Designing a minibinder against a Mov34/MPN/PAD-1 family protein

The target is a Mov34/MPN/PAD-1 family protein from Hyphomicrobiales.

Target sequence: MLLLLPSEIAQRFRRHLVEAGADEIGGILMGEQLSLGKFRIVDFSVDAGRRERDRFLRDMDHHAHTLRRFFERTGGDYERFNYLGEWHSHPRFSVAPSSTDLCSMQAMVDGDEGIAFAALLILKLRRRDRLQASATLFTTGQHPGTIPFLQEADCDRPT

Starting binder: SVKEELREFAEAFRKDLDNNNTRVVAILIRQFRQFAEEIDDDEEKEEVDQLAKELIDRLPDKNFRLV

The predicted pose of the binder on its target:
């Protein structure tokens, strides 16, 4: 599996991470399937912050609303444009997934809801607001695997 | 109440099924069940679990594929 990050999406991530500072933020990822196993990140949400019971319901409503607007914008082409996974930031430590991250995502894809796979993207800002990231694929009944992740610099060609 | 909020959420899921976006419905059911684990009342928790199972039983094949 390959995951691509367009420069305009990366710039949106950077703005949110700068605003959040040392606070962890996250949300859902929406993607475009370019070919089998090749996905581009085309949108994401930002959750409202710390979880309390009432905020959890608002976060669920926010995800549903975000997804519906995304599908309106992409013409209901669910085989090409759909939910891809989750993201969050590690502002104070490495972009490697924690054991909690791994267990939570694996429980999602191993559930009886039939979510066959999902990606986890973990981000941080480095010096001069450079993005650093890790990407992990979770698949039903399989161990998580690190996946290739490419940031598109201006249009295309990171060398 | 929590029950009323959950029933509103379940009604929204039924509308999404009409649009044949089964992957998103599965994701939203998952998030719904994660919320339900925060419920203290065992009877309410069981009602939420039963509602989720009913919605899952209505899901056809999923939309996104790796292969």

Nothing was tested at the bench: all structures and effects on binding here are computed predictions.

1. The first round made the binder changes A12E, R23L and F32V. A12's backbone had hydrogen-bonded to target R68, R23 to the backbone of target Y83 and F117, and F32 had grazed target M60. Predicted affinity decreased relative to the starting design. No reliable pose emerged, so the cause was unclear, although leucine could not have made arginine's side-chain hydrogen bonds.

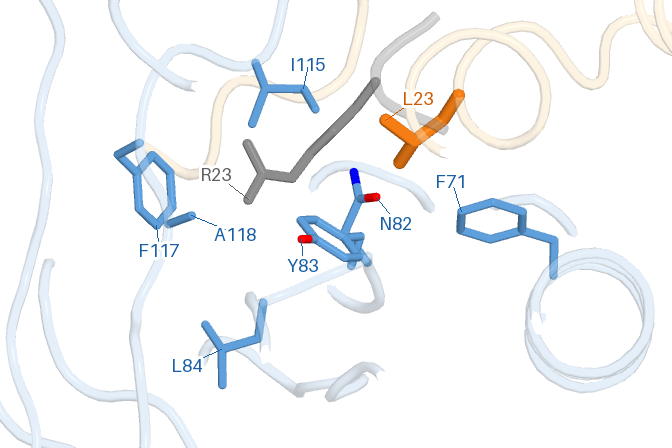
R23L near target N82, Y83 and F117, with the old side chain gray, the new one orange and target residues blue. These views use one predicted model apiece and draw its polar contacts as dashes; only those that persist from model to model count as bonds in the text.

2. Next came A12Q, I29R and F35W. A12 had bonded to target R68, while I29 lay against target E113 and F35 against target F56, L57 and M60. Binding was expected to decrease. The complex again could not be modelled with confidence, leaving no contacts to explain the loss.

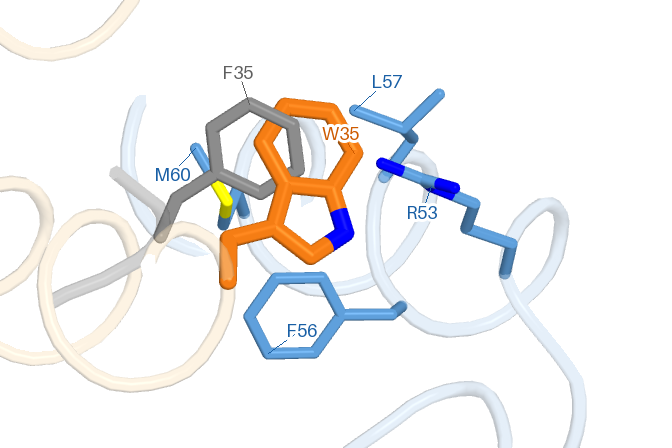
F35W with target R53, F56, L57 and M60.

3. V24L and F64I altered a valine touching target L67 and F71 and a ring spread across target Q33, F39, E79 to Y83 and F117. The pair was expected to leave binding about as it was. L24 kept the same partners, while I64 retained only F117. The ring's broad contact may have been worth less than it looked.

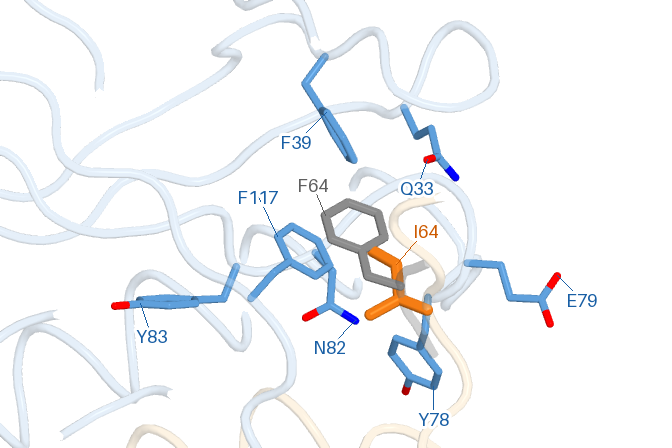
F64I with target Q33, F39, N82 and F117.

4. L28F and R30H replaced a leucine resting on target A64 and an arginine lying along target M108, E113 and I115. The predicted outcome was a gain, making this the incumbent. In a shifted pose, F28 reached target I28, M60, H63, A64 and L67, and H30 hydrogen-bonded to E113. Fuller filling of a mostly nonpolar patch, the new bond, or both could have helped.

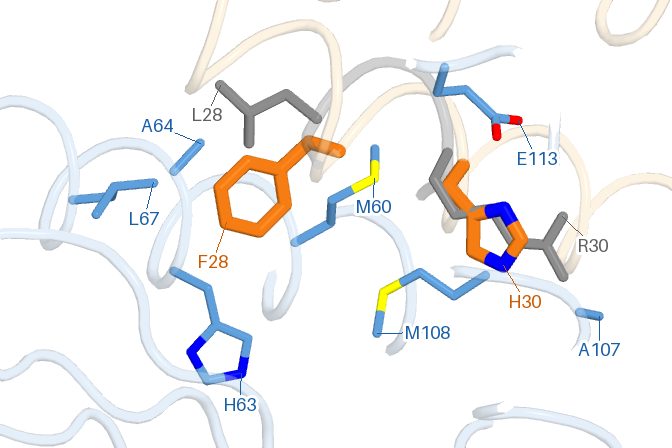
L28F and R30H with target M60, H63, L67, M108 and E113.

5. F32Q and F64H swapped out rings that now touched target M60 and G114, respectively. Modelled binding was judged worse than the incumbent's. Q32 stayed on M60, H64 only skimmed target E113 to A116, and binder F28 lost target I28. A polar amide may have been a poor partner for methionine, though neither change was tested alone.

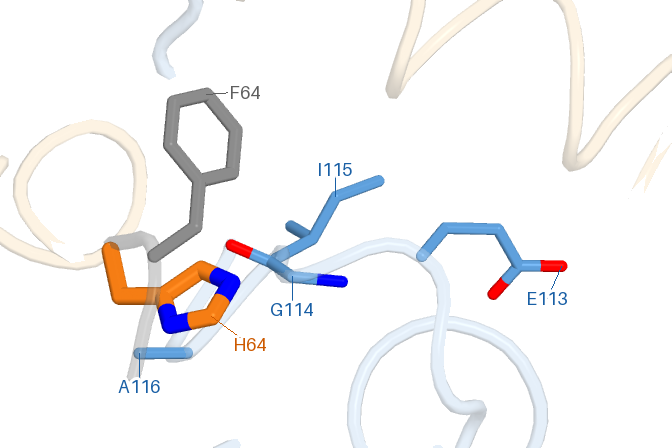
F64H with target E113, G114, I115 and A116.

6. R23M and L66N changed an arginine now lying against target F71 and Y78 and a leucine with only faint contact to target N82, Y83 and F117. The pair was predicted to make the binder far superior, and both were kept. The pose moved again: M23 settled against F71 and Y83, N66 hydrogen-bonded to target Q33, and binder N20 and N21 bonded to Y78. Flexible, uncharged methionine plausibly suited the aromatic patch, while asparagine gave the tail a polar anchor.

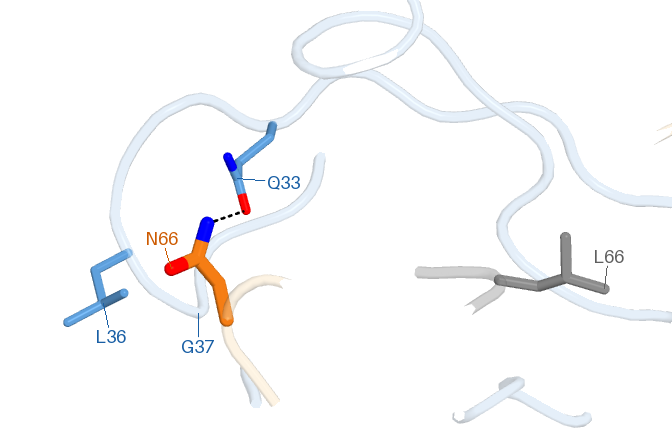
L66N near target Q33, L36 and G37, with the old binder laid onto the new pose.

7. This round tried E5V, N21V and R65L. E5 had touched target L57, N21 had met target F71 and bonded to Y78, and R65 had no stable partner. Predicted affinity fell sharply. V5 stayed on L57 and L65 found target F39, E79, N82 and F117, but the pose shifted and both V21 and binder N20 lacked the bonds to Y78. Losing them may have outweighed the added packing.

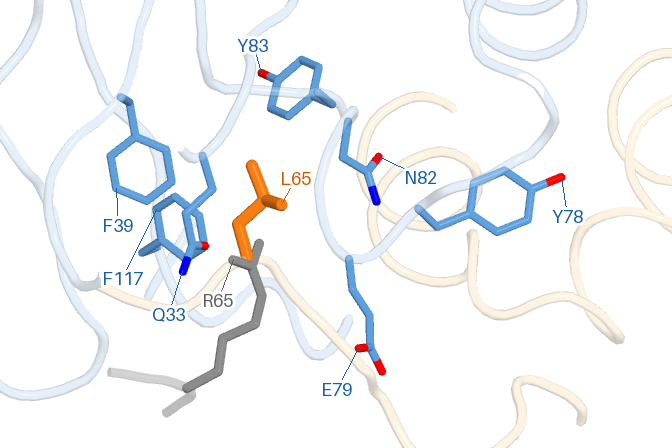
R65L with target F39, E79, N82 and F117, the old binder overlaid on the new pose.

8. Q31W, F35Q and R65T altered a glutamine brushing target M60, the ring on target F56, L57 and M60, and the unengaged arginine. Binding was expected to decrease against the incumbent. W31 met F56 and M60, and T65's backbone bonded to target N82, but Q35 lost M60. Trading a ring for an amide on that greasy surface was one plausible cost.

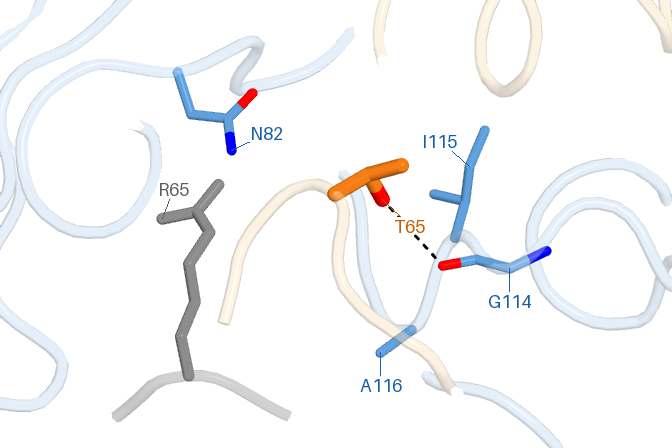
R65T near target N82 and G114 to A116, the old binder overlaid on the new pose.

9. Next were V24A, F35W and K62P. V24 had nestled among target A64, L67, R68 and F71, and F35 against target F56, L57 and M60. K62 had hydrogen-bonded to target T140 and the backbone of V109 and G111. The set was expected to weaken binding greatly. In the shifted pose, A24 hardly reached L67 and F71, W35 lost M60, and P62 kept only target G114. Alanine was probably too small, and proline could not replace lysine's bonds.

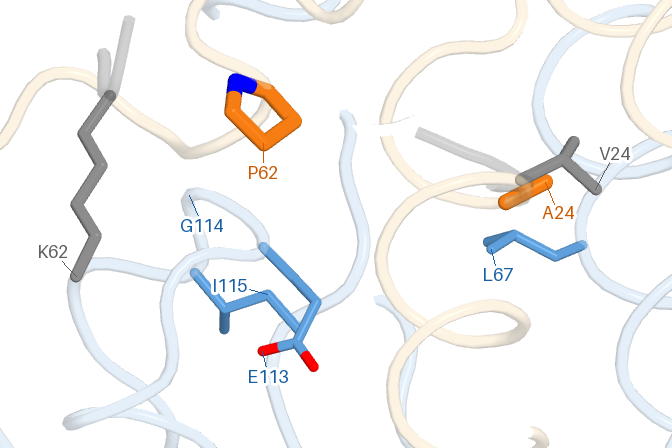
K62P and V24A with target L67, E113, G114 and I115, the old binder overlaid on the new pose.

10. L6V and F9L shrank two first-helix residues, one grazing target L57 and the other covering target L57, M60 and D61. The predicted outcome was a wash, so the incumbent stayed. V6 remained marginal and L9 let go of L57, while binder F13 picked up M60, perhaps compensating.

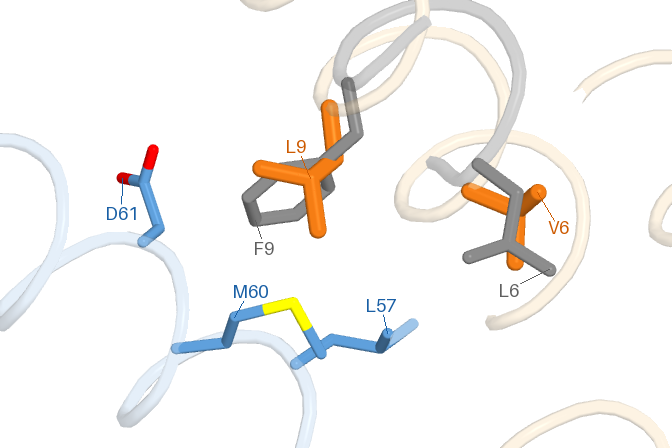
F9L and L6V with target L57, M60 and D61.

11. This round combined I29V, N63P and R65F. I29 had touched target E113, N63 had skimmed target A116 and F117, and R65 still lacked a steady partner. Modelled binding was judged better, and all three were carried forward. V29 and P63 made no lasting contact, but F65 lay among target Q33, F39, E79, F81, N82, L84 and F117. A ring in that partly aromatic site was the likeliest contributor, though proline may also have stiffened the tail.

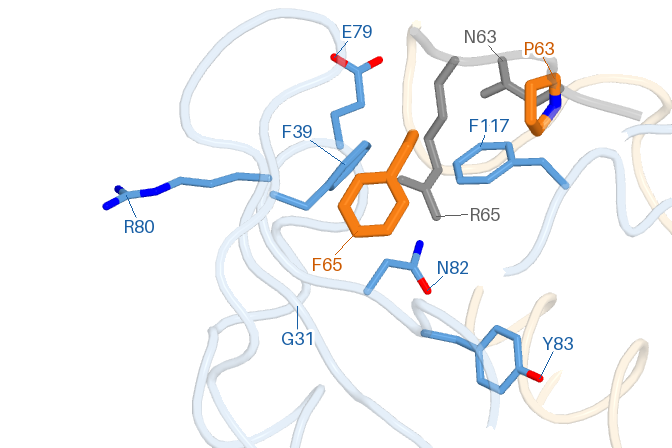
R65F and N63P with target F39, E79, N82 and F117.

12. F9L returned with Q31E and E44R. F9 had covered target L57, M60 and D61, Q31 had touched M60, and E44 had no steady contact. The variant was predicted to be inferior to the incumbent. L9 lost D61, R44 found no partner, and E31 sat close to target E86. Since F9L had been tolerated in round 10, repulsion between the glutamates was the leading suspect.

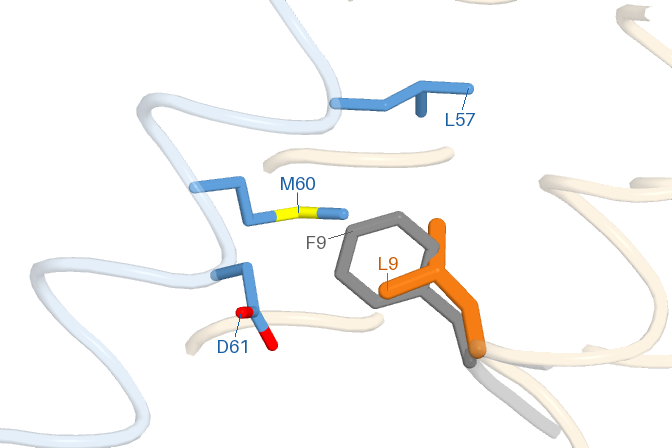
F9L with target L57, M60 and D61.

13. F32L and R33M replaced a ring against target L57 and M60 and an arginine salt-bridged to target D112 and E113. Predicted affinity decreased by a large margin. L32 only brushed its old partners, and M33 scarcely reached E113. An uncharged side chain could not pair with that acidic loop, which probably mattered, although binder contacts with target F71 and Y78 were also lost.

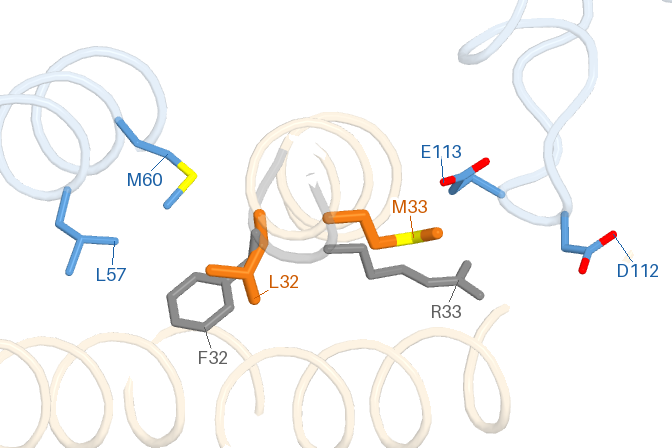
F32L and R33M with target L57, M60, D112 and E113.

14. F32L was tried again, with I27V and F64S. F32 had touched target L57 and M60, I27 target Y83 and I115, and F64 had only skimmed target Y78, E79 and N82. Binding was expected to increase, and this became the incumbent. V27 kept Y83, L32 kept M60, S64 stayed peripheral, and binder P63 gained target G114. These contacts did not readily explain the gain, but tolerance of L32 pointed to R33M as the problem in round 13.

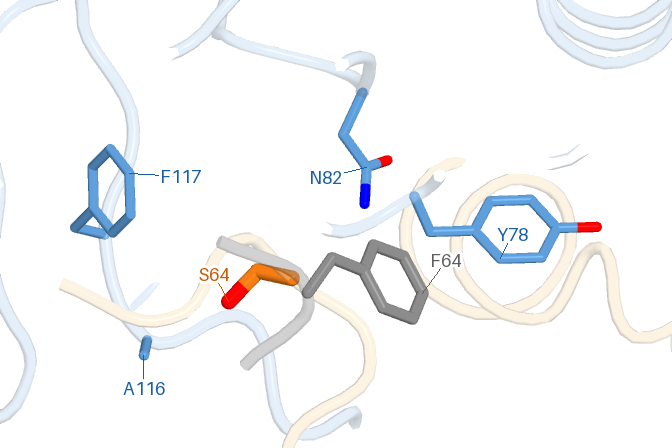
F64S with target Y78, N82, A116 and F117.

15. F9L, A12I and V67S changed the ring on target L57, M60 and D61, an alanine just reaching target R68, and the terminal valine against target F39 and F117. They were expected to weaken binding. L9 lost M60, I12 made only glancing contact, and S67 left both aromatic partners. Serine probably gave up useful nonpolar packing, and binder N20 also lost its bond to target Y78.

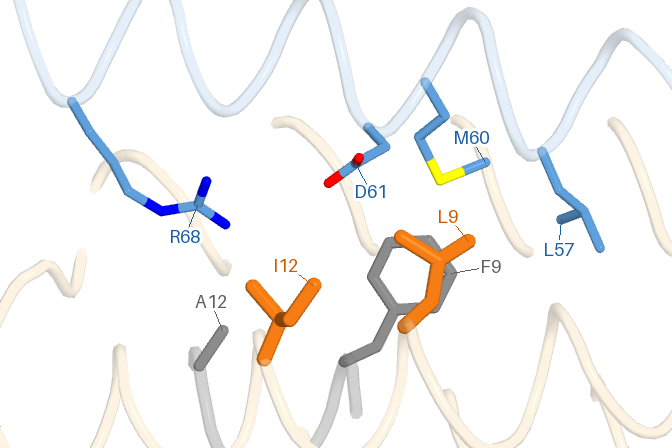
F9L and A12I with target L57, M60, D61 and R68.

16. N20G and I56R altered an asparagine that lay against target Y78, bonding to it through its backbone, and an isoleucine beside target D112 and E113. The predicted outcome was a heavy loss. R56 formed a salt bridge with D112, but G20 lost target contact and binder M23 slipped off target Y83 and I115. Glycine may have loosened the loop leading into the second helix, at a cost the new bridge could not cover.

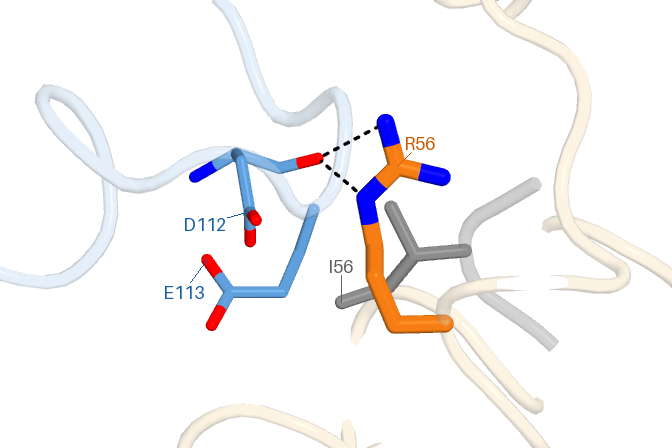
I56R with target D112 and E113.

17. M23F and R33G replaced the methionine among target F71, N82, Y83 and I115 and the arginine paired with target D112 and E113. Modelled binding was judged far worse. F23 kept F71 and N82 but traded Y83 and I115 for Y78, which binder N20 lost. G33 had no steady contact. As in round 13, the missing salt bridges were a likely cause, and glycine may also have destabilized the helix.

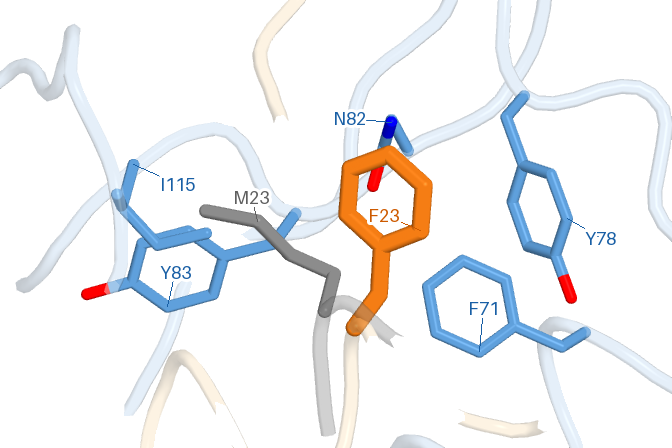
M23F with target F71, Y78, N82, Y83 and I115.

The best design overall came from round 14 and carried R23M, I27V, L28F, I29V, R30H, F32L, N63P, F64S, R65F and L66N. It was predicted to bind far better than the start, with a confidently modelled interface.

Final binder: SVKEELREFAEAFRKDLDNNNTMVVAVFVHQLRQFAEEIDDDEEKEEVDQLAKELIDRLPDKPSFNV

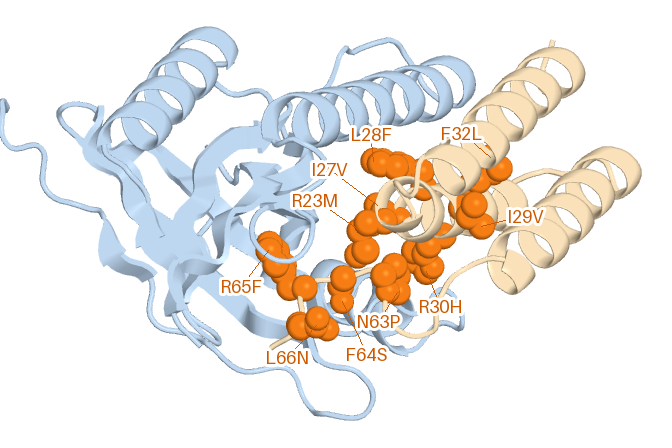
The final complex, target pale blue and binder pale orange, with side chains that differ from the start as orange spheres.

Since changes always came in groups, the preferences at single positions are inferences. The predictions favored a nonpolar face on the binder's second helix: M23, V24 and V27 against target L67, F71 and Y83, and F28, L32 and F35 along the target surface from F56 to L67. For the target's acidic D112 and E113, they favored a positive charge at binder position 33 and a hydrogen-bonding histidine at 30. They also favored keeping binder N20 and N21 bonded to target Y78. In the binder's tail, they favored an aromatic F65 and a nonpolar V67 against target F39 and F117, with a polar N66 near target Q33 and E79. Binder position 64 did not need a ring.

Changes to avoid, judging by the variants predicted to bind worse, were removing the binder's charge at 33, placing an acid at 31 near target E86, putting glycine at 20 or valine at 21, shrinking 24 to alanine, and making 32, 35 or 67 polar.